Scientist: The target is the prophage CP4-57 regulatory protein AlpA from Bradyrhizobium.

Target sequence: MKSAKFLGFSELRGRGIPLGRRQLDRLEAAGKFPRRVHISERRVGWVAEEIEAHVADKVANRCARIGST

Starting binder: SPPFRLDDLYDELGRIEERSGASMSPEERRLFRQMNRTVERMEEVYERIDELRAAGERGAELRRLERRARRLERRFRRLRREFRRRQ

The two are predicted to dock like this:
């Protein structure tokens, strides 16, 4: 596997995920958002592929949407 | 002071916005925006530092980025103190 690309907190906002930190915490705990990982001593973030899959799933479900997430 | 961890910094910023976001004065909001921008710059610099270290780079660019990280950390501590004084 080639090296995973990671997204930081600010990069999530750039990808149109307008969730606040507390919202992200709650969604992760509920299993409704990809889990963050510790990238290094100082950094946390998300695996980019997992974020892309999450966004694609939301787009795919918008015709049957019950509410936004 | 112990080194910053971005997860802790973003957690602190989130708690501040949740607790005070609707009631911030214009001065508090200006400082809070500057705190957020500073953490974003820190994230960028930490990422570049990690990339250079993973590549085995040990030259002047790495040292310059490490100095930049320390300056951003000092700036964040200053902004946070100023913000807290106005709370």
């Amino acid at each position: 596997m080639k090296s995973a690309k990671f997204l930081g907190f600010s990069e999530l906002r750039g990808r149109g995920i307008p969730l606040g930190r507390r919202q992200l915490d709650r969604l992760e705990a509920a299993g409704k958002f990809p889990r963050r990982v510790h990238i290094s001593e100082r950094r946390v973030g998300w695996v980019a592929e997992e974020i892309e899959a999450h966004v694609a799933d939301k787009v795919a479900n918008r015709c049957a949407r019950i509410g936004s997430t | 002071s112990p080194p910053f961890r971005l997860d802790d910094l973003y957690d602190e910023l989130g708690r501040i916005e949740e607790r005070s976001g609707a009631s911030m004065s214009p001065e508090e909001r200006r400082l809070f925006r500057q705190m957020n921008r500073t953490v974003e710059r820190m994230e960028e610099v930490y990422e570049r530092i990690d990339e250079l270290r993973a590549a085995g780079e040990r030259g002047a660019e790495l040292r310059r980025l490490e100095r930049r990280a320390r300056r951003l950390e000092r700036r964040f501590r200053r902004l946070r103190r100023e913000f807290r004084r106005r709370q």

All structures and effects on binding described here come from computation, not from experiment.

What does the binder mutation D50E do?

Colleague: Predicted binding is much weaker. In the binder's second helix, D50 forms a hydrogen bond with target S40 and a salt bridge with target R43. Glutamate keeps the charge but adds a carbon, and the binder can no longer be placed reliably. The site may need the shorter reach of aspartate, so the starting design stays.

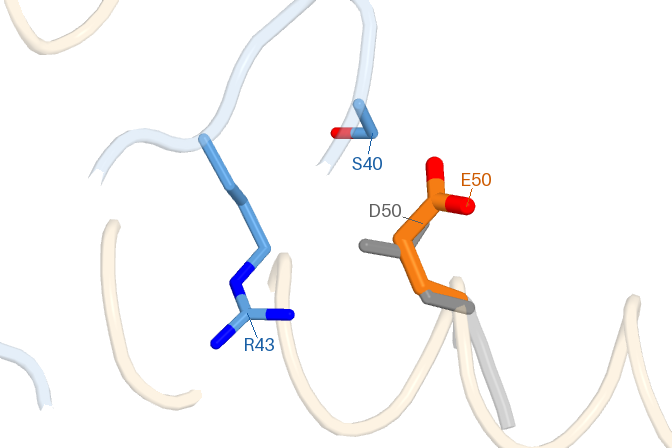
D50E beside target S40 and R43, with the old side chain in gray, the new one in orange and target residues in blue. Dashes in these pictures mark polar contacts in a single prediction; the text goes by what most predictions agree on, which may be fewer bonds.

Scientist: What about D7P together with D50Q?

Colleague: That pair is predicted to be very harmful, and no dependable binding mode emerges. D7, in the first helix, pairs with target R36 and lies against target V44. Both mutations remove a charge that faces an arginine, and proline may also disturb the helix, so either could be responsible.

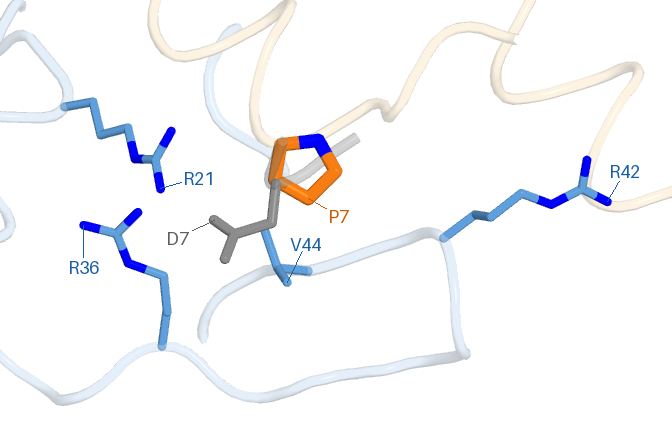
D7P, shown with target R21, R36, R42 and V44.

Scientist: How does D7Q with I49D compare?

Colleague: Predicted affinity is higher, making this the best design so far, and both mutations carry forward. Q7 replaces the salt bridge to target R36 with a hydrogen bond and rests against both R36 and V44. Position 49, in the second helix, has no consistent target contact before or after. Elsewhere, binder Y10 gains contact with V44, while binder R5 and E73 lose their links to target H38 and R42, respectively. Glutamine may fit its site better, but its effect cannot be separated from that of I49D.

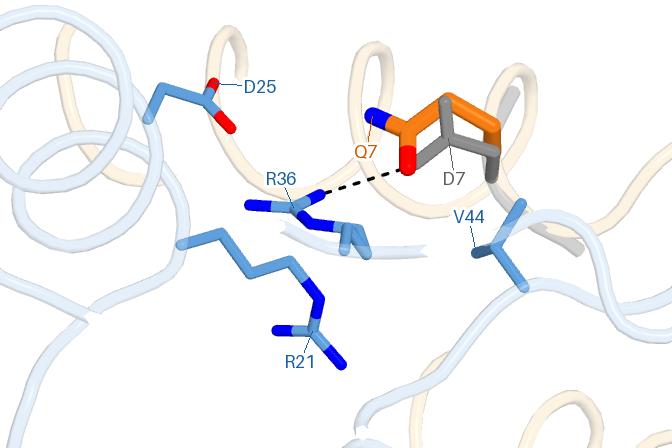
D7Q among target R21, D25, R36 and V44.

Scientist: Building on that design, what happens with E18I?

Colleague: The modelled interaction gets weaker. E18, in the first helix, makes a salt bridge with target R22, whereas isoleucine only grazes it. The hydrogen bond from binder E43 to target S10 also goes. This arginine seems better served by an opposite charge than by a hydrophobic neighbour.

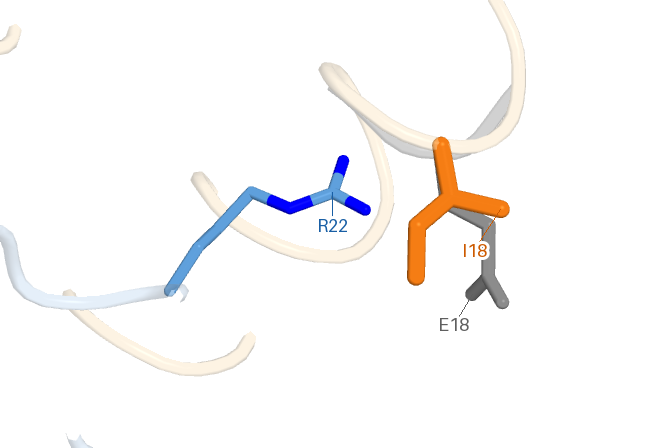
E18I near target R22, with the old binder laid onto the new pose.

Scientist: And G14E combined with E47D?

Colleague: Predicted affinity is far lower, with the binder's placement left uncertain. G14, in the first helix, just brushes target R21 and R22, so there may be little room for a side chain. E47, in the second helix, lies against target R43 near the like charge of target E11. This design alone cannot show which mutation matters.

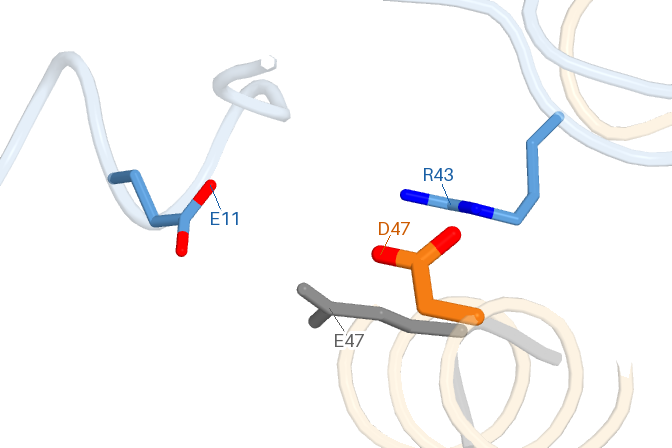
E47D with target E11 and R43, the variant laid onto the earlier design's pose.

Scientist: What does Y10W do?

Colleague: It is predicted to be deleterious. Y10, in the first helix, nestles against target F9 and V44. Tryptophan keeps F9 but meets target R21 in place of V44, and the salt bridge between binder E40 and target R13 disappears. The larger ring probably fits this hydrophobic patch less well.

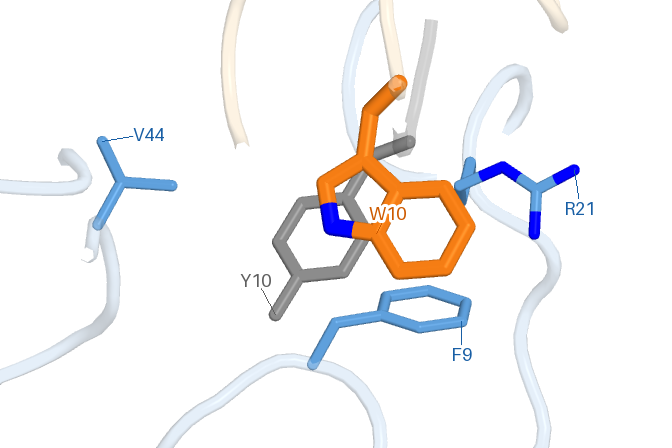
Y10W beside target F9, R21 and V44.

Scientist: How do L13V and E47V fare together?

Colleague: Predicted binding is weaker. L13, in the first helix, leans on target R21, which the shorter valine hardly reaches. V47 still touches target R43 and removes the like charge near target E11, but binder E40 loses its salt bridge to target R13. Any relief of repulsion is apparently outweighed, perhaps by the looser fit at R21.

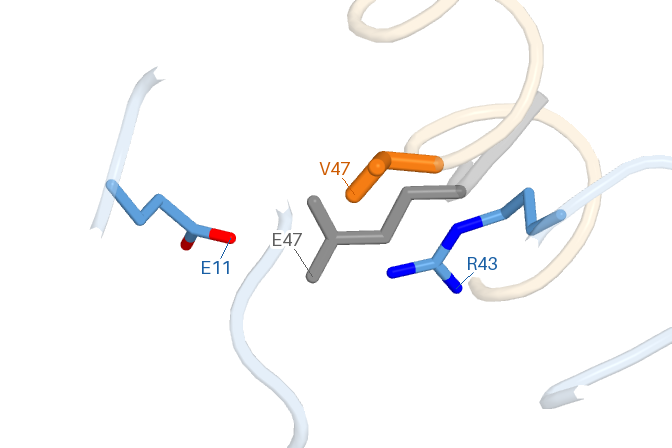
E47V next to target E11 and R43.

Scientist: What about P3W with R15W?

Colleague: The modelled interaction gets much weaker. P3, in the binder's opening loop, makes only glancing contact with target R42, and R15, in the first helix, lies against target R22 despite their shared charge. With both tryptophans there is no trustworthy bound arrangement, so the contacts cannot identify the cause.

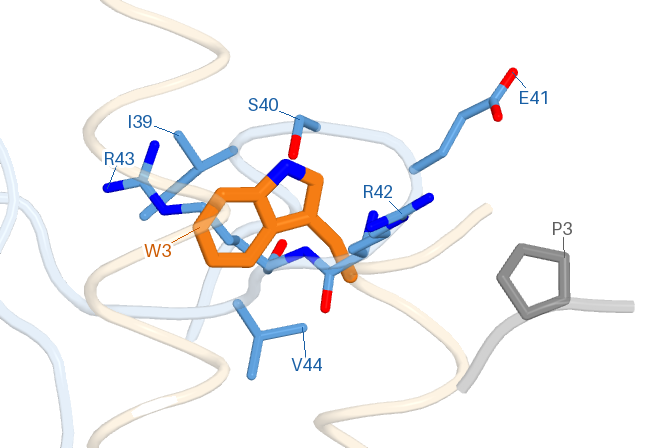
P3W with target I39 through V44, the variant laid onto the earlier design's pose.

Scientist: What is the effect of L6I?

Colleague: Predicted affinity is much lower. L6, in the first helix, forms a backbone-to-backbone hydrogen bond with target R42 and sets its side chain against target R43. Isoleucine keeps the hydrogen bond but loses R43. Binder Y10 also leaves target V44, and binder E43 loses its hydrogen bond to target S10. Branching closer to the backbone may shift how the whole helix sits.

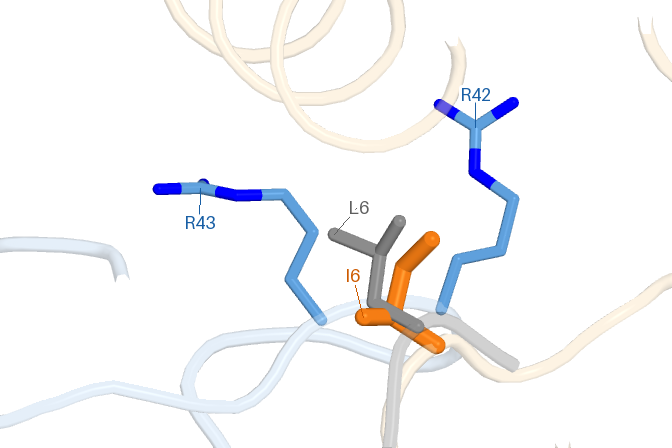
L6I alongside target R42 and R43.

Scientist: And L13H with E47R?

Colleague: The pair is predicted to be neutral and is not carried forward. H13 scarcely meets target R21, where leucine makes fuller contact. R47 stays against target R43 and removes the like charge near target E11, while binder E43 loses its hydrogen bond to target S10. A gain and a loss may cancel, or both mutations may matter little.

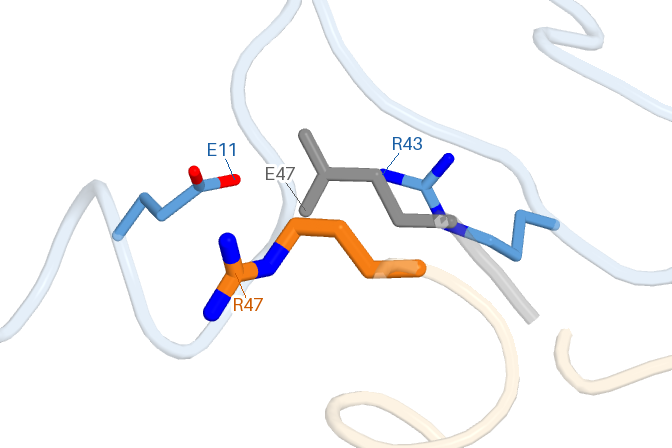
E47R near target E11 and R43.

Scientist: What happens with N36H?

Colleague: Predicted binding is far weaker. N36, in the second helix, hydrogen bonds to target R21. With histidine the binder has no well-defined position on the target, possibly because the ring cannot reproduce the geometry of the small amide.

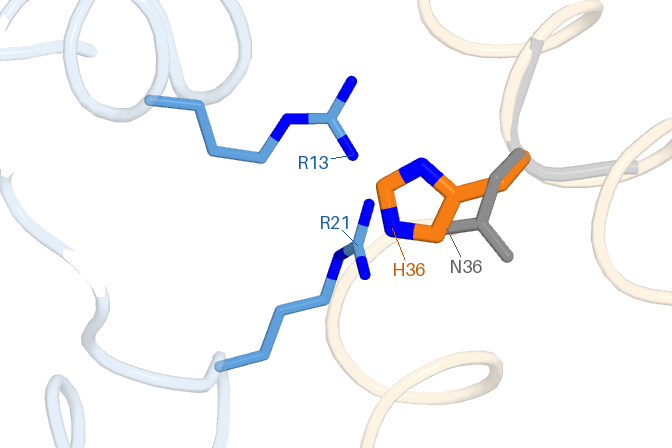
N36H with target R13 and R21, the variant laid onto the earlier design's pose.

Scientist: What does E47D do on its own?

Colleague: It is predicted to be strongly deleterious. D47 keeps the contact with target R43 and even adds a salt bridge to it, while binder E40 loses its own to target R13. Those contacts do not readily explain so large an effect. Still, E47D could account for the earlier result with G14E, and an added salt bridge evidently guarantees nothing.

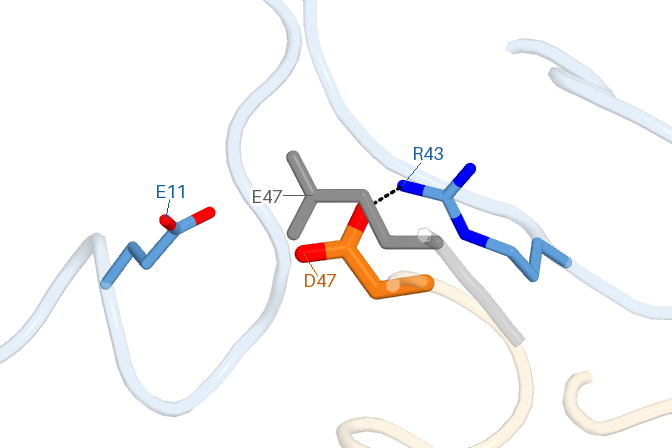
E47D beside target E11 and R43.

Scientist: How about G14F with E18W?

Colleague: Predicted affinity is far lower, and the complex cannot be modelled with confidence. A bulky ring replaces the glycine that skims target R21 and R22, and another replaces the glutamate that pairs with R22. Crowding and lost charge are both plausible, the latter in line with E18I.

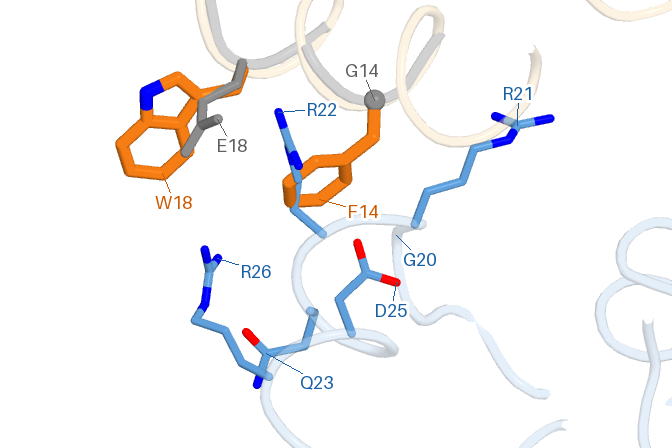
G14F and E18W with target G20, R21, R22, Q23, D25 and R26, the variant laid onto the earlier design's pose.

Scientist: What comes of Q7N with L13V?

Colleague: The modelled interaction gets weaker. N7 keeps the hydrogen bond to target R36 and the contact with target V44, but no longer lies along R36. V13 maintains contact with target R21 here, and binder D11 gains a salt bridge to target R22. Both designs containing L13V lose ground, which casts suspicion on valine, but neither isolates it.

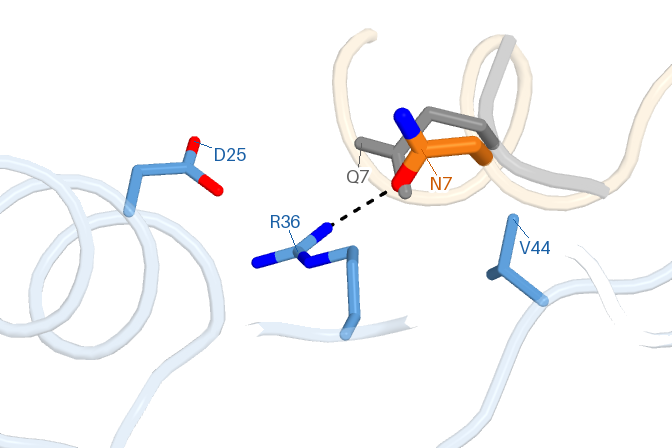
Q7N among target D25, R36 and V44.

Scientist: And N36W?

Colleague: That is predicted to be very harmful. Tryptophan removes the amide that hydrogen bonds to target R21, and no reliable placement remains. Taken with histidine, it suggests that this position needs a compact polar group and has little tolerance for rings.

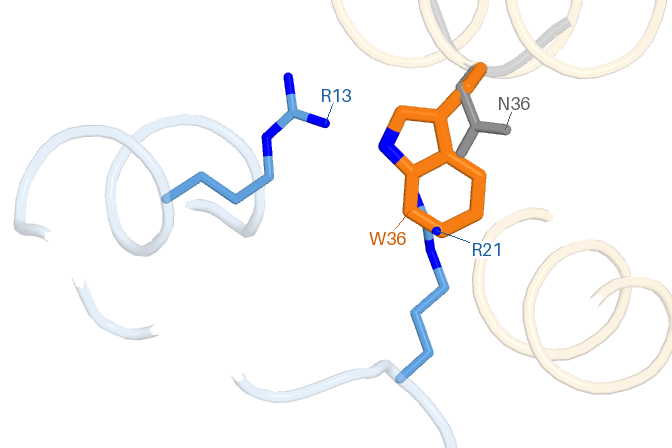
N36W with target R13 and R21, the variant laid onto the earlier design's pose.

Scientist: What does R19E do?

Colleague: Predicted binding is stronger, and this becomes the best design so far. Neither arginine nor glutamate at this first-helix position makes lasting contact with the target, and binder E40 loses its salt bridge to target R13, so direct contacts offer no explanation. Reversing the charge may improve longer-range attraction to the arginine-rich target surface.

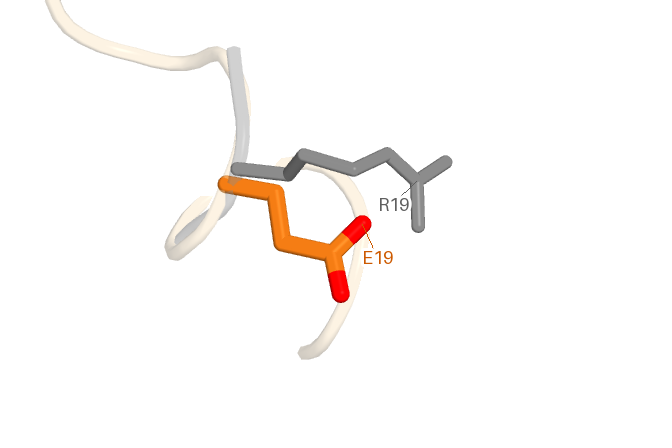
R19E, with no target residue close enough to be drawn.

Scientist: With E19 in place, what about R15P?

Colleague: It is predicted to be beneficial, so it joins the best design so far. R15 holds a positive charge near target R22, whereas proline sits against R22 without repelling it. Binder E17 also gains a hydrogen bond to the backbone of target R21. Proline often disrupts helices, but here the removal of charge, or a local change of shape, may outweigh that cost.

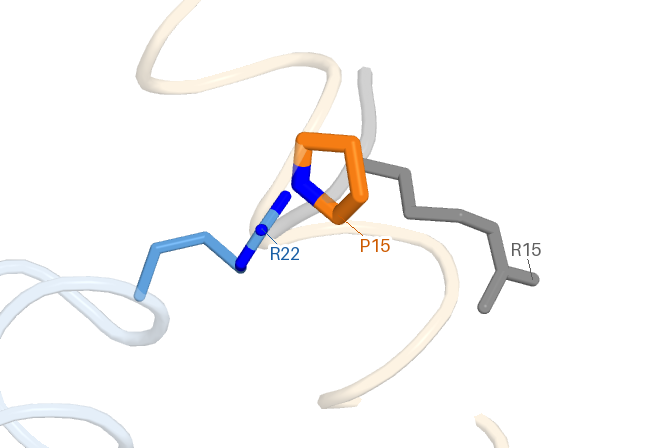
R15P next to target R22.

Scientist: What happens with V45T?

Colleague: Predicted affinity is essentially unchanged, and valine is retained. Neither side chain at this second-helix position engages the target consistently, which fits the lack of effect.

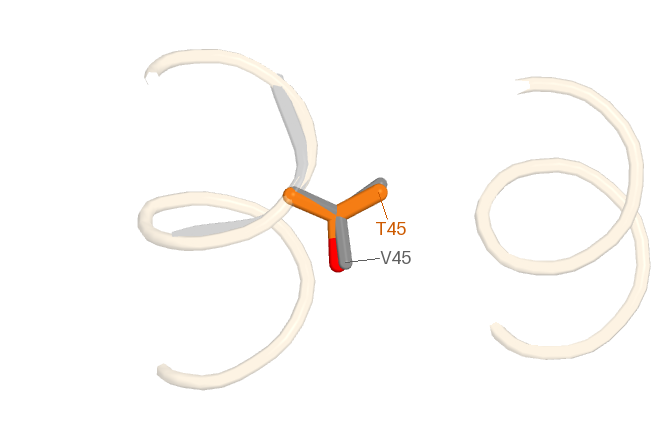
V45T, with no target residue near enough to be shown.

Scientist: Which design is best overall?

Colleague: The one carrying D7Q, R15P, R19E and I49D. Its predicted binding is much stronger than that of the starting design, and its interface is modelled with confidence.

Its sequence is: SPPFRLQDLYDELGPIEEESGASMSPEERRLFRQMNRTVERMEEVYERDDELRAAGERGAELRRLERRARRLERRFRRLRREFRRRQ

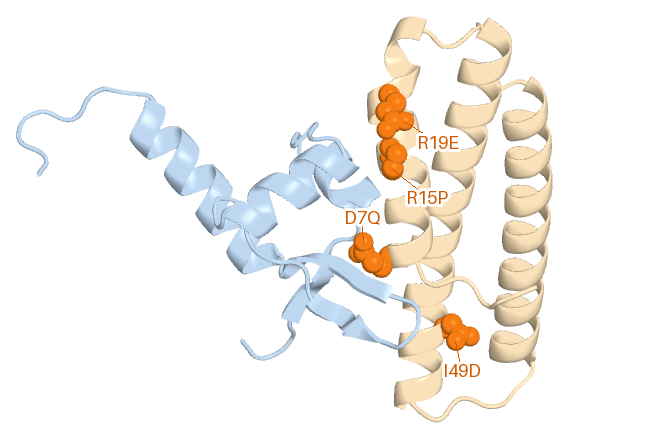
The whole final complex, with the target in pale blue, the binder in pale orange and side chains that differ from the start as orange spheres.

Scientist: So what does this target want from a binder?

Colleague: The predictions favor two helices that meet its many arginines with acidic, polar and closely fitting nonpolar groups. In the binder's first helix, that means leucine at 6, with its backbone bonded to target R42 and its side chain against R43, and tyrosine at 10, over target F9 and V44. Glutamine at 7 suits target R36, and leucine at 13 suits target R21, though the evidence for both comes from paired mutations. Farther along, they favor removing positive charge, with proline at 15 and glutamate at 19, and keeping glutamate at 18. In the final model, binder E18 touches target R22 and pairs with R26, while binder E17 pairs with target R21.

In the second helix, they favor a small amide at 36 for target R21 and aspartate at 50 for target S40 and R43. The final model also has binder E43 hydrogen bonding to target S10, binder Y46 against target R42 and R43, and binder D49 in a salt bridge with R42.

The predictions argue against large rings at 10 and 36 in place of the original residues, hydrophobic replacements at 18 and, less certainly, added bulk at 14. They also warn against assuming that similar side chains are interchangeable: L6I, E47D and D50E each preserve chemical character, yet each makes predicted binding far weaker.